# Nanobody variants against a Rikenellaceae DUF721 domain-containing protein

The starting design is a 123-residue nanobody modelled against a mostly helical surface of a DUF721 domain-containing protein from Rikenellaceae.

Target sequence: MRRKEPIRIGEALDELFKSTPTIARKIAEAKIPDRWPLLVGSVIASYTTRMEVKNGRLFVYISSSVARNEVFMRRAVLKEEINRLSGLEVISTIIVK

Starting design: ELQLVESGGGLVQAGGSLTVSCAASGFTFSLSDMGWSRQAPGKERELVAMITARGSTVYADTVEGRFTISRDNAKNTLYLQMNSLKPEDTAMYYCVALVWYWRGGRPQVYVYWGQGTQVTVSG

Co-folded model of the target and the binder:
Amino acid sequence: MRRKEPIRIGEALDELFKSTPTIARKIAEAKIPDRWPLLVGSVIASYTTRMEVKNGRLFVYISSSVARNEVFMRRAVLKEEINRLSGLEVISTIIVK
Amino acid sequence: ELQLVESGGGLVQAGGSLTVSCAASGFTFSLSDMGWSRQAPGKERELVAMITARGSTVYADTVEGRFTISRDNAKNTLYLQMNSLKPEDTAMYYCVALVWYWRGGRPQVYVYWGQGTQVTVSG
Repeated sequence: MRRKEPIRIGEALDELFKSTPTIARKIAEAKIPDRWPLLVGSVIASYTTRMEVKNGRLFVYISSSVARNEVFMRRAVLKEEINRLSGLEVISTIIVK
Repeated sequence: ELQLVESGGGLVQAGGSLTVSCAASGFTFSLSDMGWSRQAPGKERELVAMITARGSTVYADTVEGRFTISRDNAKNTLYLQMNSLKPEDTAMYYCVALVWYWRGGRPQVYVYWGQGTQVTVSG
């Protein structure tokens, strides 16, 4: 099968998940840990001990107080980037612990 | 070039089990998200299961607990084990690949579909 022209992430995901929006959200949530090191860098990622999504809130557990504070100050930017890479609003807030 | 070839479909009695497979080539399988979609006659396609490159699995509510998606990166093969089959599971089952490319720091995705394998569950 020939590869077609690339389409934007949002459009591709909409076509694939049109009748299954619940699964689209579940996949987007499952991909967040894969993207985290790319967003925060390997050092902060190495201090991130746990991540979970609950009711649209992304909980990140960070063992270093310096790394924790850096993530806290970047919460809005990180949320926007996670949603952009997911192609949908998968999280509404980041809770740093 | 890029190919997704399903196999293993067939006729099975209600309550039975069946495993369908998808042989993939022409892309880096281990870095792709893979899934299964199905389409029954007269209905829209619905995504029933996905497995990420990292191995996380997600299921549609209608099949959770009965279907198991898995991947073998050494064989570039995707599987769907279907247990406790019902007549409403009758459909053409398609392999789906989400192939990610990063260009200039921006992600792009291509969605590829196989030709499908028919699963028919008789009651």

Numbering is sequential along each chain, without an antibody scheme. Binder Leu47, Met50, Val58, Val96, Leu98 and Trp113 cover a hydrophobic patch formed by target Leu16, Phe17, Ile23 and Ile27, while CDR3 also reaches target Ile9 and Leu85. Binder Asp33, Arg54 and Asp61 form salt bridges with target Lys31, Asp34 and Lys26, respectively.

All structures and outcomes here come from prediction, with nothing measured at the bench. Each step mutates the incumbent, the best binder design so far, and is compared with it.

## Step 1: p.Asp33Asn and p.Met50Val

Binder Asp33 in CDR1 pairs with target Lys31, and Met50 in CDR2 rests against target Phe17 and Ile27. Replacing both gives a predicted loss, and the model cannot place the binder reliably. The missing charge, the shorter hydrophobic side chain or both may be responsible.

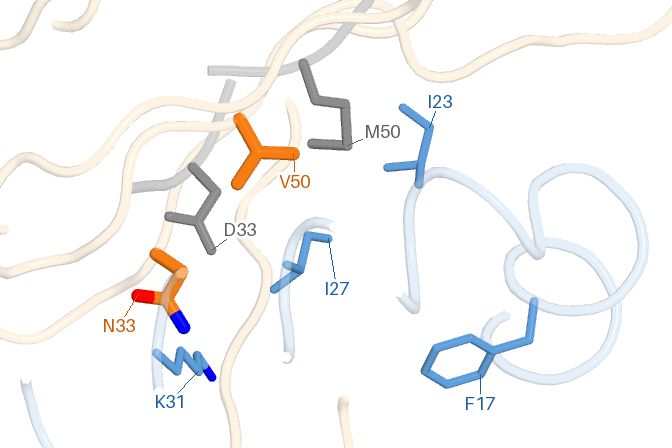
Mutations p.Asp33Asn and p.Met50Val appear with target Phe17, Ile27 and Lys31, with old side chains gray, new ones orange and target residues blue. Throughout, dashed lines are the polar contacts of just the one model drawn; the text goes by what most predictions agree on, which may be fewer bonds.

## Step 2: p.Val58Leu

In CDR2, Val58 nestles among target Ile23, Lys26 and Ile27. Leucine brings a predicted loss and an uncertain pose, suggesting that shape matters here as well as hydrophobicity.

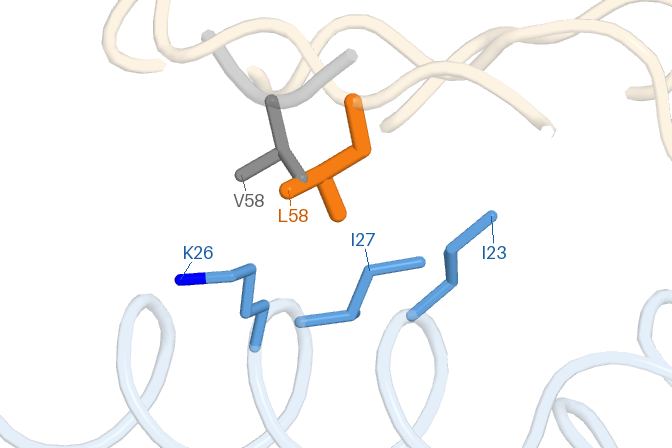
Target Ile23, Lys26 and Ile27 accompany p.Val58Leu.

## Step 3: p.Pro107Leu

Pro107 in CDR3 touches target Ile9 and Leu85. The mutation is a predicted gain and is carried forward. Leucine keeps both partners, and binder Trp100 now meets target Arg35. A larger hydrophobic side chain, or a backbone freed from proline's ring, may help the loop settle.

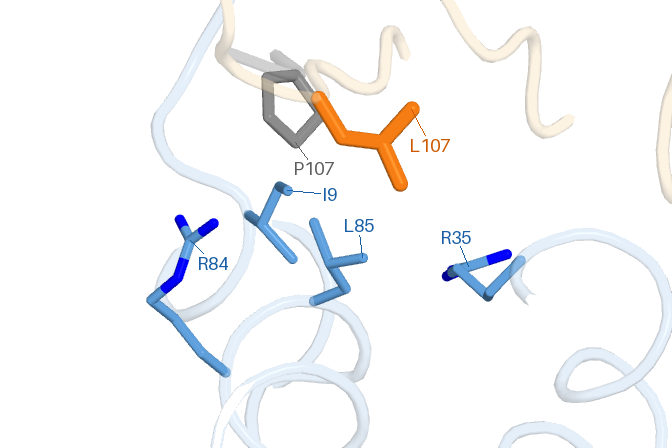
Mutation p.Pro107Leu is shown with target Ile9, Arg35 and Leu85.

## Step 4: p.Asp33Ala

Alanine removes the binder carboxylate that pairs with target Lys31. A large predicted loss follows, with no dependable placement. This incumbent seems to rely on that salt bridge.

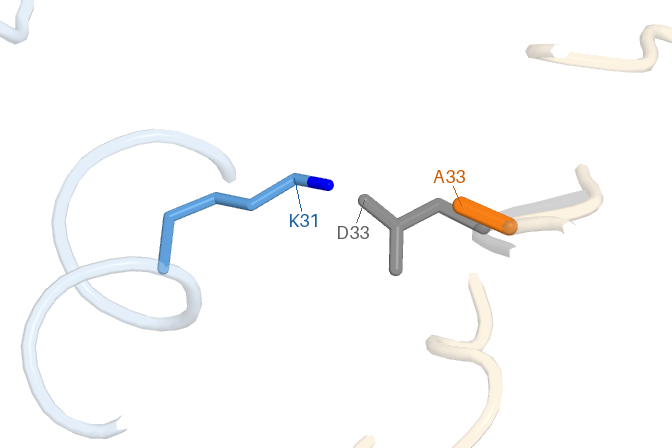
Target Lys31 is drawn beside p.Asp33Ala.

## Step 5: p.Asp33Tyr

An aromatic ring replaces the same acid opposite target Lys31. The predicted loss is again large, and the pose is unresolved. Added bulk apparently cannot stand in for the charge.

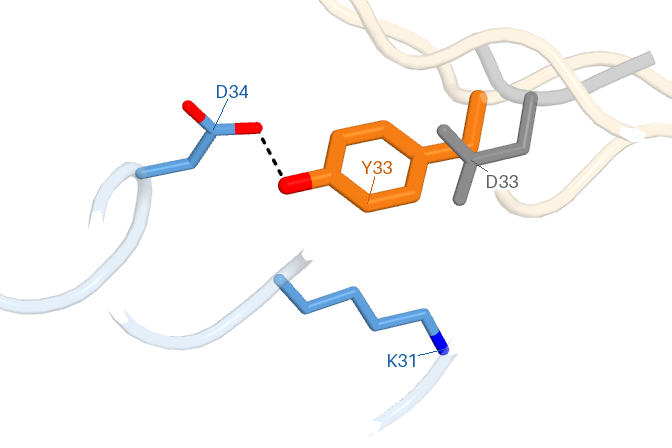
Mutation p.Asp33Tyr appears with target Lys31 and Asp34.

## Step 6: p.Arg54Tyr

Arg54 in CDR2 lies against target Asp34 and forms a salt bridge with it. Tyrosine produces a large predicted loss. No reliable contacts emerge, but losing the charge pair plausibly unsettles this incumbent.

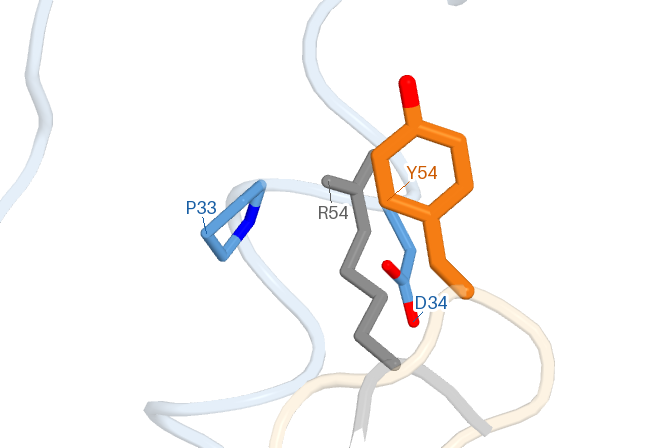
Target Pro33 and Asp34 accompany p.Arg54Tyr.

## Step 7: p.Asp33Gln and p.Val109Trp

Binder Asp33 pairs with target Lys31, while Val109 in CDR3 contacts target Ile9. Together the mutations cause a large predicted loss and leave the pose in doubt. Charge removal could suffice, though tryptophan may also crowd the interface.

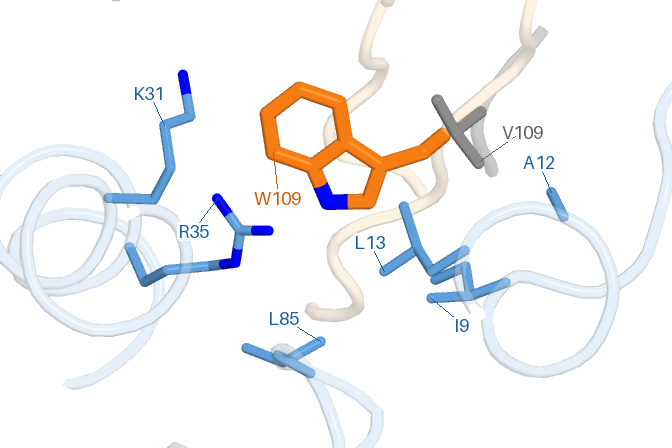
Mutation p.Val109Trp is overlaid on the incumbent's pose, with target Ile9, Leu13 and Leu85.

## Step 8: p.Gln108Ile

Binder Gln108 only grazes target Pro6 and Ile9. With isoleucine the prediction is essentially unchanged, so the incumbent stays. The new side chain packs against target Pro6, and binder Tyr112 reaches target Lys4, apparently to little effect.

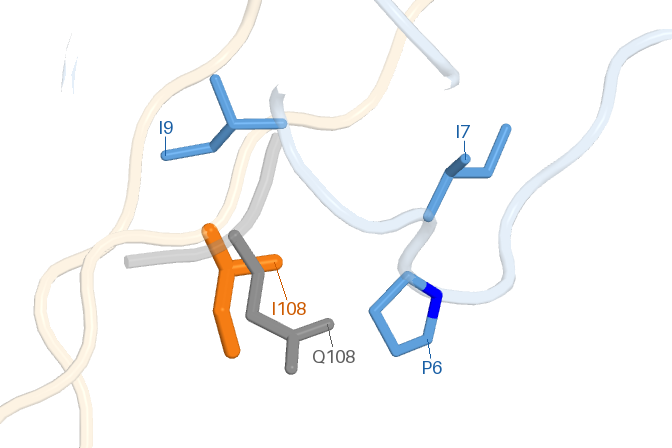
Mutation p.Gln108Ile is shown with target Pro6, Ile7 and Ile9.

## Step 9: p.Asp33Glu and p.Arg54Ile

These mutations alter the binder's salt-bridge partners for target Lys31 and Asp34. The result is a large predicted loss without a trustworthy pose. Glutamate keeps its charge but reaches farther, while isoleucine is neutral; their effects cannot be separated.

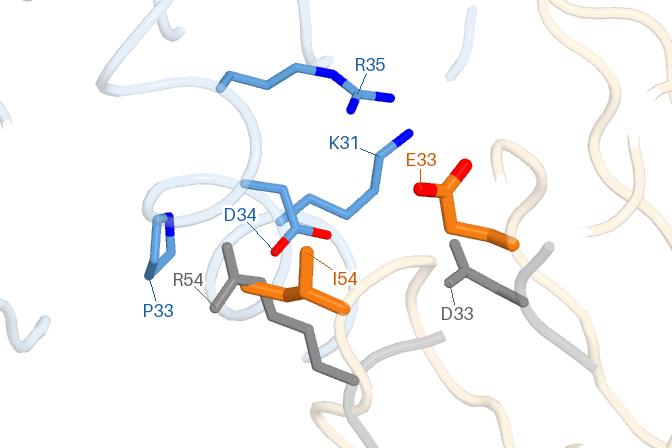
Target Lys31 and Asp34 accompany p.Asp33Glu and p.Arg54Ile.

## Step 10: p.Asp33Asn and p.Arg54Lys

The binder's acid facing target Lys31 becomes an amide, and its arginine facing target Asp34 becomes lysine. This too is a large predicted loss, with placement uncertain. Keeping a positive charge at binder position 54 appears insufficient in this combination.

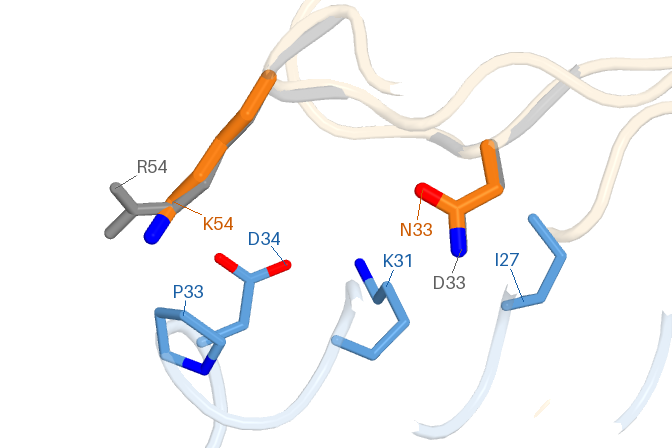
Mutations p.Asp33Asn and p.Arg54Lys are overlaid on the incumbent's pose, with target Lys31 and Asp34.

## Step 11: p.Trp100Asp

Trp100 in CDR3 leans on target Lys31 and Arg35. Aspartate yields a predicted gain and joins the incumbent. It forms a salt bridge with target Arg35, and the pose shifts: binder Arg106 pairs with target Glu81, and binder Leu31 gains a backbone hydrogen bond to target Lys31. Binder Thr52 and Tyr112 lose contact with target Lys31 and Arg3, respectively. An acid probably suits this basic patch better than a bulky ring.

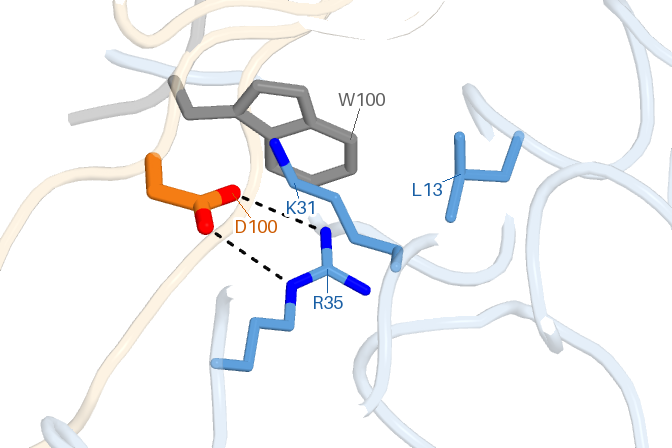
Mutation p.Trp100Asp appears with target Leu13, Lys31 and Arg35.

## Step 12: p.Leu107Asp

Binder Leu107 now sits against target Arg35, Leu38 and Leu85, with a backbone hydrogen bond to target Arg84. Aspartate incurs a large predicted loss, and no clear pose remains. Burying a charge beside leucines is likely costly, even with arginines nearby.

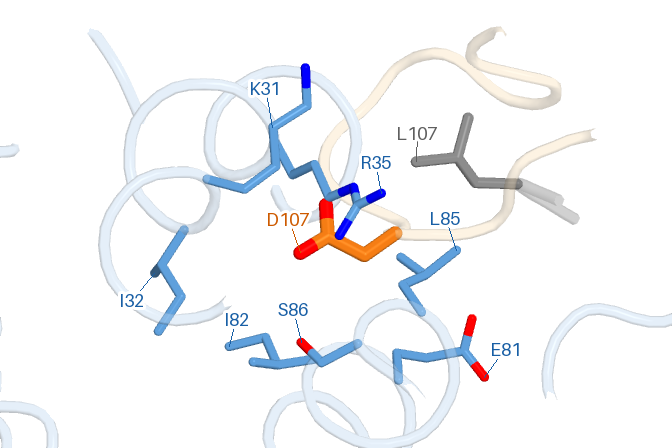
Mutation p.Leu107Asp is overlaid on the incumbent's pose, with target Arg35, Glu81 and Leu85.

## Step 13: p.Asp33Ala and p.Ser56Thr

Binder Asp33 still pairs with target Lys31 but also lies near the like-charged target Asp34. Ser56 in CDR2 has no consistent partner. The double mutation is a predicted gain and becomes the incumbent.

Alanine keeps contact with target Lys31, and threonine meets target Ala30. Binder Leu31 loses its hydrogen bond, while binder Leu107 and Tyr110 leave target Arg35 and Pro6, respectively. Why the contrast with step 4? The salt bridges added in step 11 may make binder Asp33 dispensable, so that relieving repulsion pays off. Threonine may also contribute, and neither mutation is tested alone in this background.

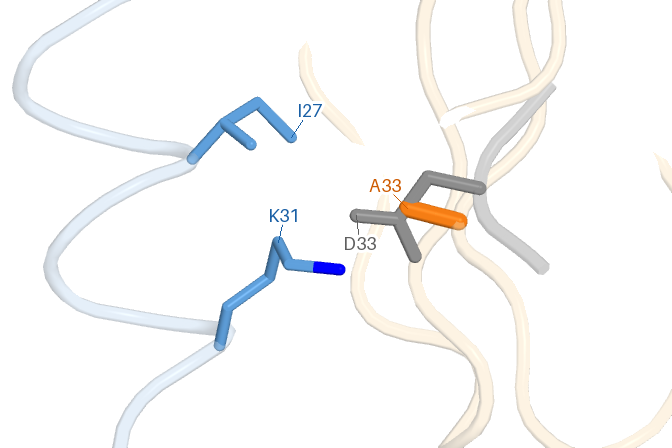
Target Ile27 and Lys31 accompany p.Asp33Ala.

## Step 14: p.Arg54Ser and p.Thr56Arg

Binder Arg54 now touches target Pro33 and Asp34 without a salt bridge, and binder Thr56 touches target Ala30. The prediction holds level, and neither mutation is kept. Serine and the backbone of binder Ala53 hydrogen-bond to target Asp34, while the new arginine covers target Ala30 and Pro33. These contacts may offset those given up.

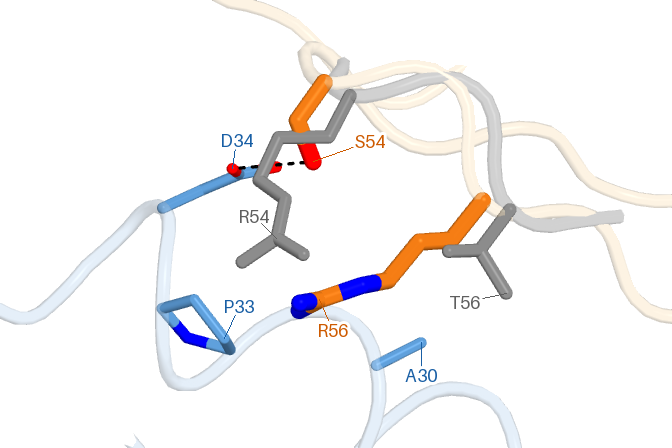
Mutations p.Arg54Ser and p.Thr56Arg appear with target Ala30, Pro33 and Asp34.

## Step 15: p.Tyr110Glu

Tyr110 in CDR3 has no lasting hold on the target. Glutamate makes no appreciable predicted difference and is not retained. It also lacks a partner, which may explain the tolerance. Elsewhere, binder Val111 gains target Leu16 as binder Gln108 loses target Ile9.

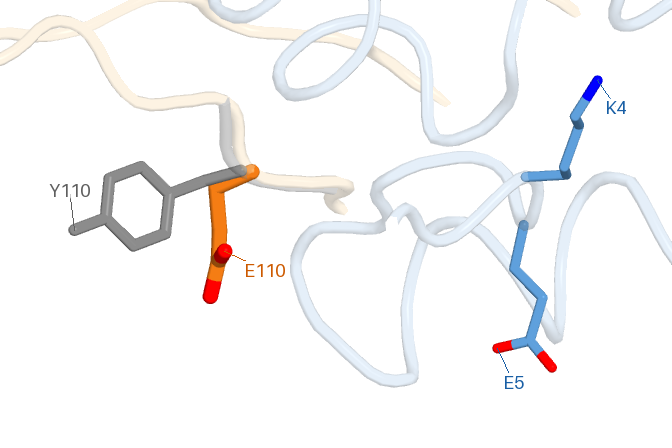
Mutation p.Tyr110Glu is shown with target Lys4 and Glu5.

## Step 16: p.Thr52Trp and p.Gln108Glu

Binder Thr52 contacts target Ala30, while binder Gln108 touches target Ile9 and hydrogen-bonds to target Arg84. Changing both leads to a large predicted loss and an ill-defined pose. Crowding by tryptophan is plausible, but the new charge could also be responsible.

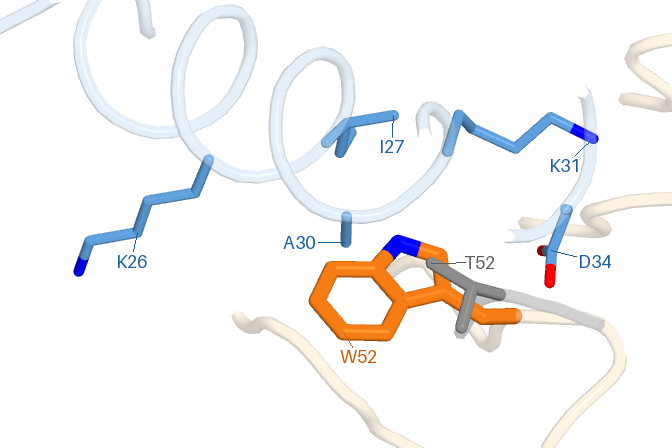
Target Ile27, Ala30 and Lys31 accompany p.Thr52Trp.

## Step 17: p.Tyr59Lys

Tyr59 in CDR2 just brushes target Ile23. Lysine gives neither a predicted gain nor a loss, and the incumbent stands. Its contact is equally faint, suggesting a peripheral position.

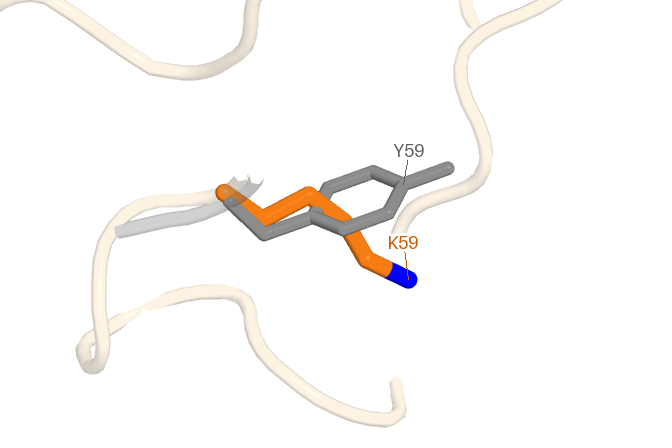
Mutation p.Tyr59Lys appears with no target residue near enough to draw.

## Step 18: p.Val109Asp

Binder Val109 packs against target Ile9 and Leu85. The predicted loss with aspartate is large. It forms salt bridges with target Lys31 and Arg35, and binder Ala53 gains a backbone hydrogen bond to target Asp34, but binder Leu98 leaves target Leu16. The new polar contacts apparently cannot repay the lost hydrophobic packing.

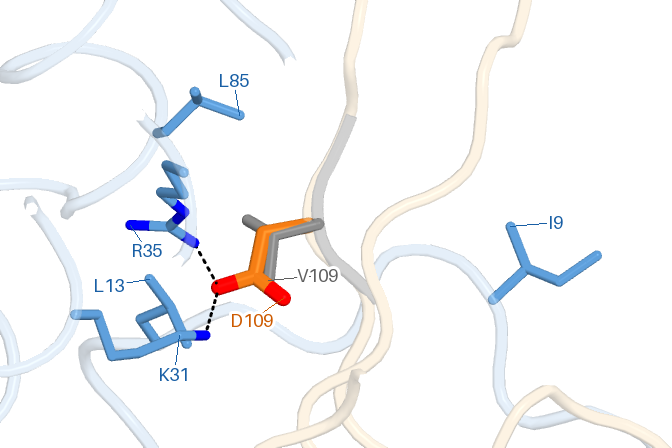
Mutation p.Val109Asp is shown with target Ile9, Lys31, Arg35 and Leu85.

## The resulting design

The best design carries p.Asp33Ala, p.Ser56Thr, p.Trp100Asp and p.Pro107Leu. It represents a large predicted gain over the start, with moderate confidence in its modelled interface.

Final design: ELQLVESGGGLVQAGGSLTVSCAASGFTFSLSAMGWSRQAPGKERELVAMITARGTTVYADTVEGRFTISRDNAKNTLYLQMNSLKPEDTAMYYCVALVDYWRGGRLQVYVYWGQGTQVTVSG

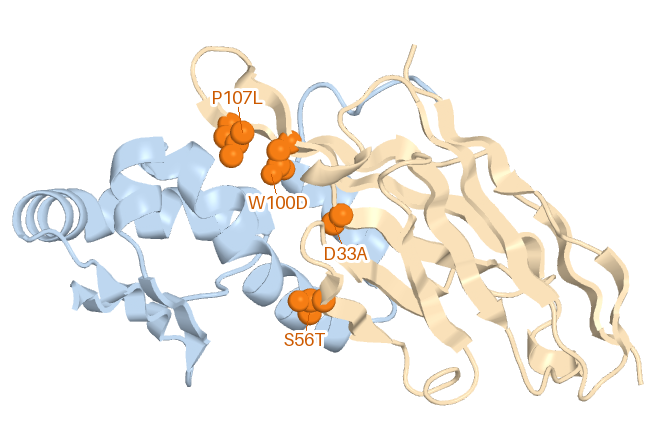
The whole complex shows the target in pale blue and the binder in pale orange, with side chains that differ from the start as orange spheres.

## What this target wants from a binder

The predictions favor hydrophobic coverage of two target patches. Binder Leu47, Met50, Val58, Val96, Leu98 and Trp113 cover the one around target Leu16 and Ile23; only position 58 is tested alone, and it prefers valine to leucine. Binder Leu107 and Val109 cover target Ile9, Leu38 and Leu85.

Charge is favored where it complements the target without sacrificing those patches, as with binder Asp100 facing target Arg35 and binder Arg106 facing target Glu81. Binder Asp33 and Arg54 appear important in the earlier pose. After the shift, alanine at 33 with threonine at 56 is favored, and serine at 54 with arginine at 56 is tolerated. Binder positions 59 and 110 accept the charged residues tried.

The predictions argue against aspartate at binder positions 107 and 109, even where it adds salt bridges. Tryptophan at 52 or 109 is also suspect, although each is tested only alongside another mutation.